# A minibinder against a putative pre-16S rRNA nuclease from Myxococcus xanthus

Target: MRTMGLDLGTKTIGVAVSDGLGLTAQGITTVRRTSLKADLAALATVASEHEVTHVVLGLPLNMDGSEGPRAEASRKFADTLAQSLGVTVELWDERLSTVAATRTLLEADVSRARRREVIDQVAAQFILQGWLDAHRPPDTDYHPDDYDSEP

Starting binder: MNRYQREFLKDLKERVEKQMKVKDPDSPEQKIIRKANAHILASKHKRVFPGVDLDFSEAEIERLFGKPMSKGAGRKKAEKLLKIIDELLR

Predicted starting complex, target first:
Amino acid sequence: MRTMGLDLGTKTIGVAVSDGLGLTAQGITTVRRTSLKADLAALATVASEHEVTHVVLGLPLNMDGSEGPRAEASRKFADTLAQSLGVTVELWDERLSTVAATRTLLEADVSRARRREVIDQVAAQFILQGWLDAHRPPDTDYHPDDYDSEP
Amino acid sequence: MNRYQREFLKDLKERVEKQMKVKDPDSPEQKIIRKANAHILASKHKRVFPGVDLDFSEAEIERLFGKPMSKGAGRKKAEKLLKIIDELLR
């Protein structure tokens, strides 16, 4: 079972997936948005390929914590995605991860055009990683007996 | 090795293998991808292998991902790391 992280934009969707034990996130692709049906089909393909059962979608709140049009769009997309894919979808406050700081640094280092897709993938990766860190399974830390006893 | 250590090594191996196949490794896009990978992998290495002296410390992961892996010295370092990982996963 894996978790998929999403960075929803107007023209693109950044996509990341977790490893099988929820330790790390990896940005894997960017979906170029064309229509709601096509967007959902692309995400369903990724979810099937990676055996995704849970989705974390970034919630882009305003600086003061209020919701604007982007946050509203994210909530609507989350509802539609959950219904279409039959998976759970959770909204995750982007301020609880390094997305904003990372996006700013990356945008300063790249040209405007072709690099946007990679920035979106990396944003999705950090959205998902923030969620994974907050929801870490109880036995992810080193355990001496397990370490010493394995061949 | 516990299941989390095995999963980390499989994930690291997969990311290194991907980078070894990159055709335009000097592109700004690939530099961004490697930097993001390095950050996550190095931070998790500490938690998964606390106090273990492996040939691929967090600093070595950062150095490996700081350079192209499909050519040059980076490719040789990536090949060496993959051998170490394969031995550990055996």

All structures and effects on binding described here are a model's predictions, and none was measured.

## Helix 1 and the target's D19–Q26 stretch

The first variant combined R6D, F8V, D11K and R15Y. R6 had no steady contact and F8 grazed target L23. D11 sat near target D19, while both D11 and R15 hydrogen-bonded to target T24. R15 also bonded to the target's A25 backbone and lay against Q26. The variant ranked far worse than its parent, the starting binder, and could not be placed reliably. Losing those hydrogen bonds may have contributed.

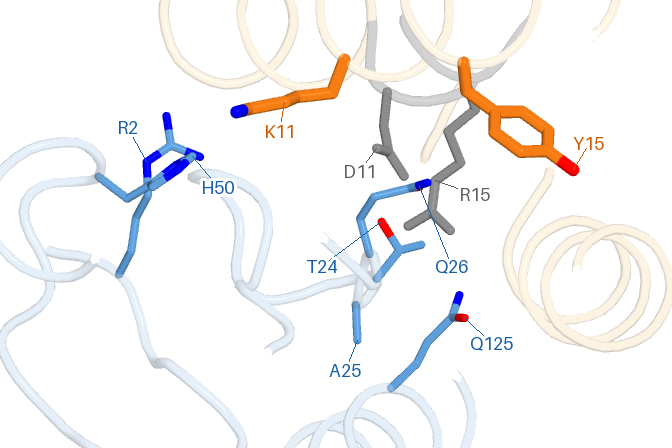
D11K and R15Y near target T24, A25 and Q26, with old side chains gray, new ones orange and target residues blue. The close-ups each come from a single predicted structure, whose polar contacts are dashed; a bond that most other predictions lack is treated as absent in the text.

E7K, F8Y, I33Q and P50V came next. E7 had touched target D19 and L21 and bonded to the G20 backbone. F8 had brushed target L23, I33 rested on V118, and P50 on Y142. Predicted binding was much worse, with no dependable binding mode to show which mutation mattered.

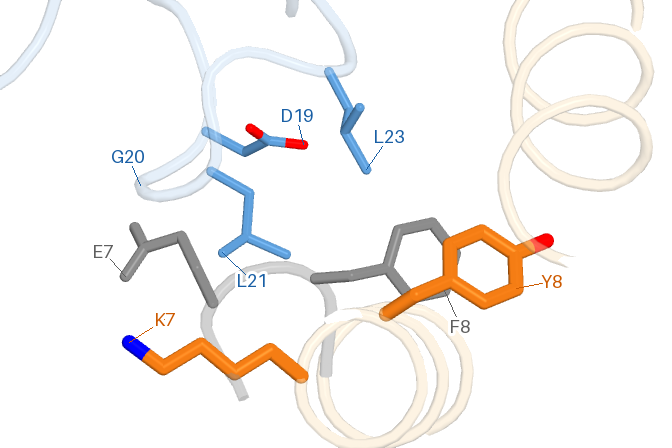
E7K and F8Y beside target D19, G20, L21 and L23.

## Helix 2 and the target's helical face

K44A removed a lysine that lay against target T24 and formed a salt bridge with D133. It ranked better and became the parent. A44 hardly reached T24, but binder R47 gained a backbone-to-backbone hydrogen bond with target Y142 and now paired with D133. Trimming the lysine may have let R47 settle in.

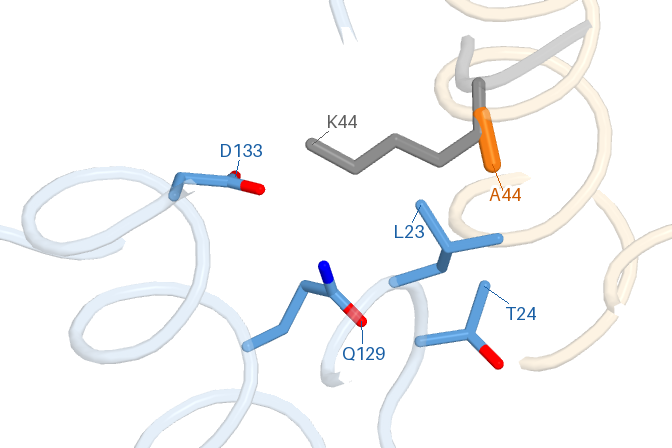
K44A near target T24, Q129 and D133.

A36Q enlarged an alanine seated against target V122 and F126. This was predicted to destabilize the complex severely. Glutamine touched the same residues, but binder I40 lost F126, suggesting that a longer, polar side chain fitted this hydrophobic spot poorly.

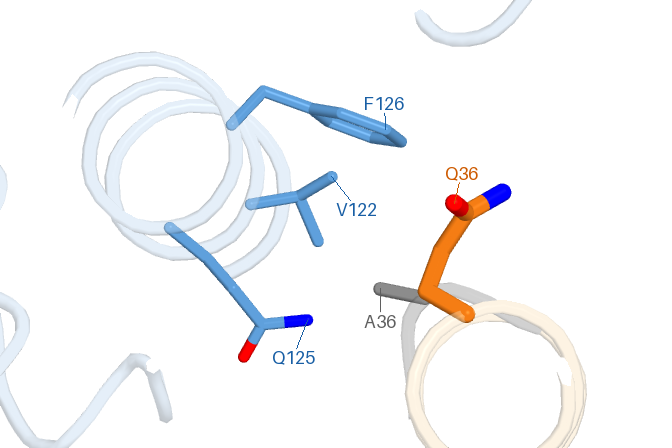
A36Q against target V122 and F126.

Another variant carried E7K, E14Y, E29D and I32L. E7 had lain along target D19, L21 and L23, E14 had skimmed Q26, E29 had touched R115 and V118, and I32 had met V110 and V118. The ranking was essentially unchanged, and the parent stayed. In a shifted pose, K7 lost its bond to target G20, Y14 still skimmed Q26, D29 kept only V118, and L32 met L106, V118 and I119. Gains elsewhere, including a bond from binder S43 to target D133, may have offset the losses.

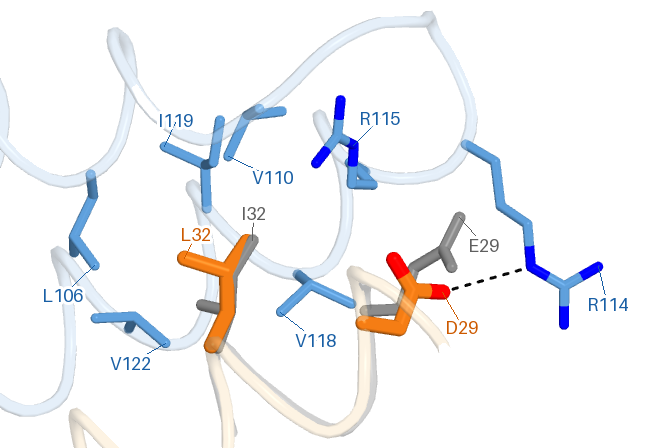
I32L and E29D near target L106, V110, R115, V118 and I119.

## Both helices and the loop after helix 2

R3Y, Y4Q, E7R and P50Y were tested together. R3, Y4 and E7 had all touched target L21. Y4 had also covered target L23 and T140 and bonded to D139, E7 had bonded to G20, and P50 had leaned on Y142. The variant ranked far below the parent. Its pose moved, Q4 and R7 retained only L21, and neither new tyrosine found a steady partner. Binder D11 and R15 also lost hydrogen bonds, so helix 1 had probably lost much of its hold.

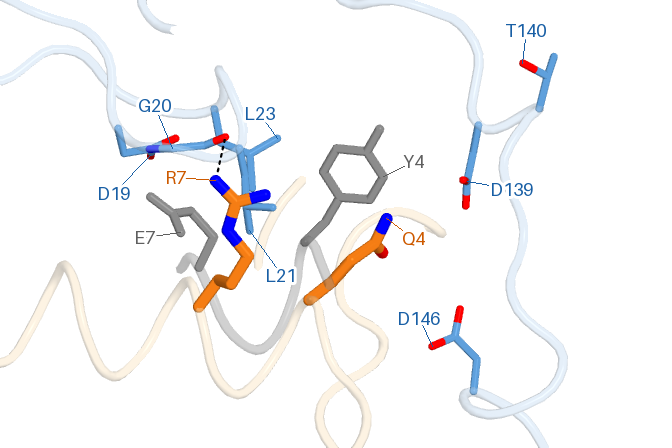
E7R and Y4Q near target D19, L21, L23 and D139.

R15K, I32F, A36P and H39Y altered R15's bonds to target T24 and A25 and the contacts of I32, A36 and H39 with target V110, V118, V122 and F126. Binding was predicted to be far worse, and no trustworthy pose emerged. Proline within helix 2 was one plausible cause, since it interrupts helical hydrogen bonding.

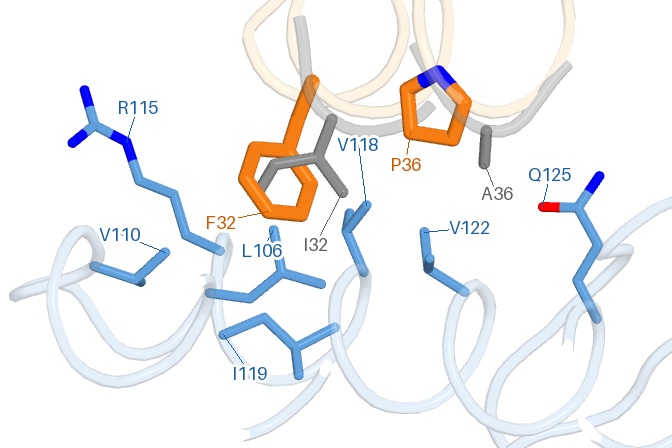
I32F and A36P near target V110, V118 and V122.

E7I, D11K, I32V and V48I replaced the residues bonded to target G20 and T24, the isoleucine against V110 and V118, and a valine at the edge of L23 and T140. This set also ranked much worse, leaving the binder's placement uncertain. Isoleucine could not have reproduced E7's side-chain hydrogen bond, though no mutation was isolated.

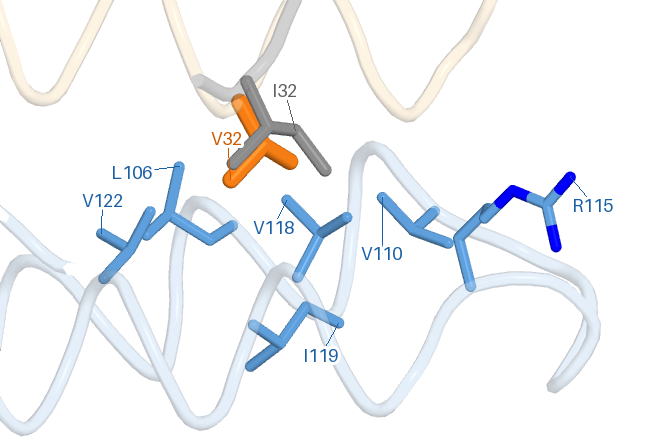
I32V near target V110 and V118.

Y4F, E29D, I40E and R47F followed. Y4 had bonded to target D139, E29 had touched R115 and V118, I40 had nestled among T24, Q125, F126 and Q129, and R47 had paired with D133. The ranking fell sharply, and the model found no convincing complex. Burying a charge at position 40 and removing R47's salt bridge could both have been costly.

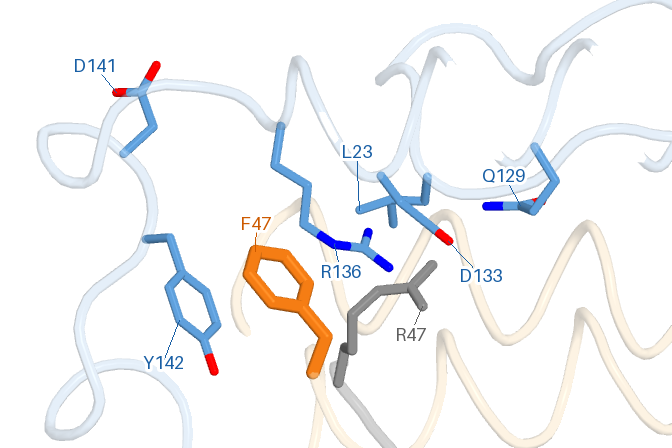
R47F near target D133, R136 and Y142.

## The rim of the interface

V48T put a hydroxyl where valine had only brushed target L23 and T140. Predicted binding stayed about level, and the parent was kept. T48 had no steady contact and binder R47 lost its backbone bond to target Y142, so neither interaction seemed essential.

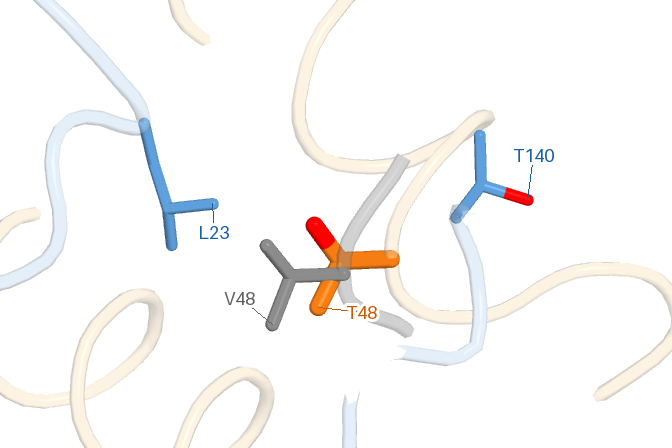
V48T beside target L23 and T140.

E14S shortened a glutamate in marginal contact with target Q26. It ranked about the same and was not carried forward. Serine made no lasting contact, suggesting that this position contributed little.

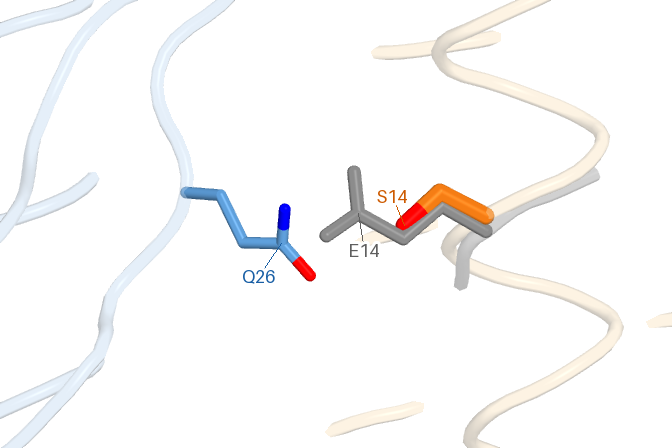
E14S beside target Q26.

K35R replaced a lysine with no steady target partner. The ranking hardly moved, and the parent was retained. Arginine formed a salt bridge with target D109, while binder R47 lost its bond to target Y142. An exposed ion pair may have added little, because water competes for both charges.

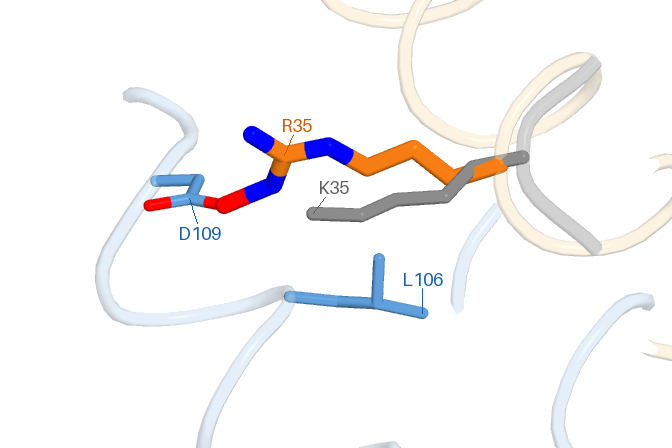
K35R near target L106 and D109.

## Around target L23, T24 and Q125

Y4W, D11F, N37Y and P50F introduced large aromatic side chains. Y4 had bonded to target D139, D11 to T24, N37 had grazed Q125, and P50 had rested on Y142. The mutations were predicted to destabilize the complex greatly, and the pose was unreliable. Crowding and lost hydrogen bonds were both possible causes.

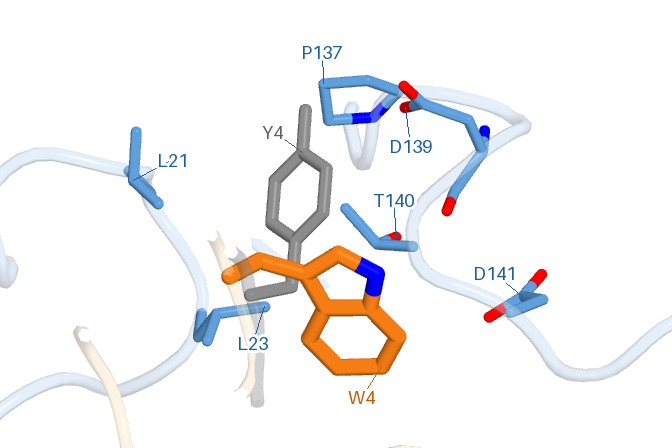
Y4W, laid onto the parent's pose, near target L21, L23, D139 and T140.

I40M changed the isoleucine set among target T24, Q125, F126 and Q129. Despite staying hydrophobic, it ranked far worse. Methionine lost T24, binder I32 lost target V110, and binder R47 and P50 lost their contacts with target Y142. The site apparently needed isoleucine's compact, branched shape.

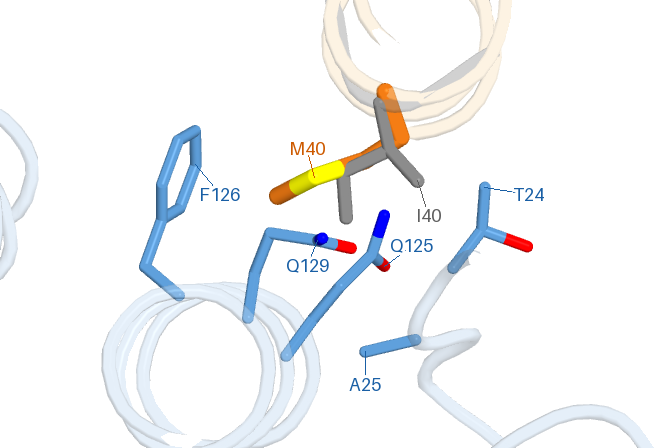
I40M among target T24, Q125, F126 and Q129.

I40R placed a positive charge among those same target residues. It too was predicted to bind much worse. No credible pose remained, consistent with a snug site unsuited to long, flexible side chains.

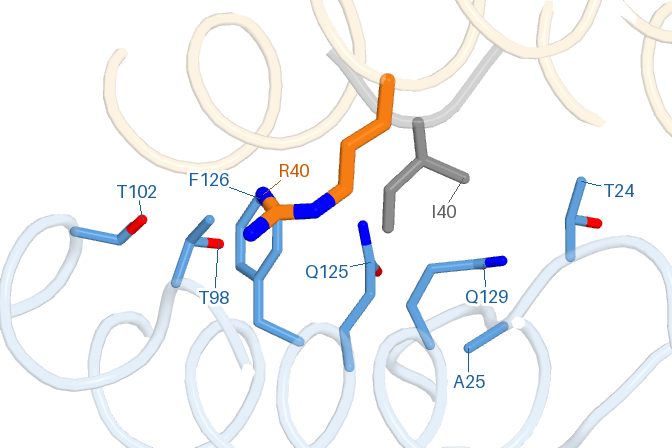
I40R, laid onto the parent's pose, near target T24, Q125, F126 and Q129.

D11N, P28E, G51S and L64I were made together. D11 had bonded to target T24 while sitting near the like-charged D19, P28 had touched V110 and R115, and G51 and L64 had no steady contacts. This variant ranked better and replaced the parent. N11 hydrogen-bonded to both D19 and T24, plausibly turning a repulsion into an attraction. E28 kept R115 but lay near the acidic target D109, and S51 and I64 stayed off the target. The gain could not be assigned to any one mutation.

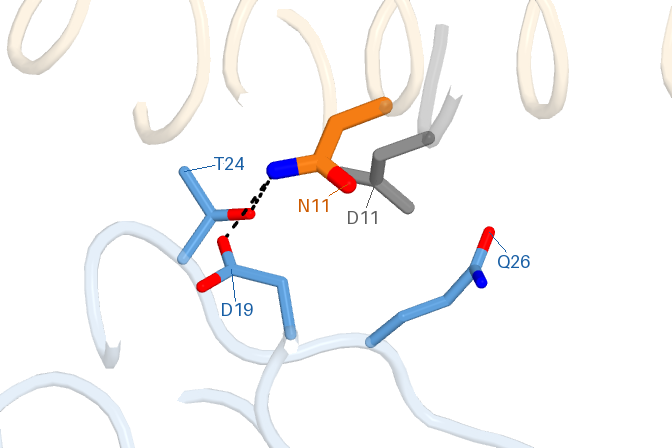
D11N beside target D19 and T24.

## The interface as a whole

The best design carried D11N, P28E, K44A, G51S and L64I. It ranked far above the start, with a confidently predicted interface.

Final binder: MNRYQREFLKNLKERVEKQMKVKDPDSEEQKIIRKANAHILASAHKRVFPSVDLDFSEAEIERIFGKPMSKGAGRKKAEKLLKIIDELLR

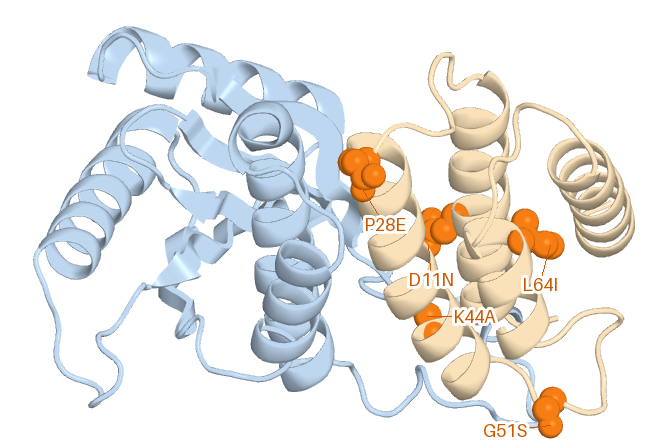
The final complex, with the target pale blue, the binder pale orange and side chains that differ from the start as orange spheres.

On binder helix 2, the predictions favored a small residue at 36 against target V122 and F126, isoleucine at 40 beside F126 and Q129, and alanine over lysine at 44. The best design also kept hydrophobic I32 and I33 on target V118, and R47 paired with target D133.

On helix 1, it kept Y4 over target L21 and L23, R15 bonded to target T24 and A25, and a neutral hydrogen-bonding residue at 11 facing target D19 and T24. These preferences were less certain, because those positions changed only in combination.

Binder positions 14, 35 and 48 tolerated their single mutations without predicted benefit. The clearest things to avoid were longer side chains at 36 and 40, whether polar, charged or, as with M40, hydrophobic.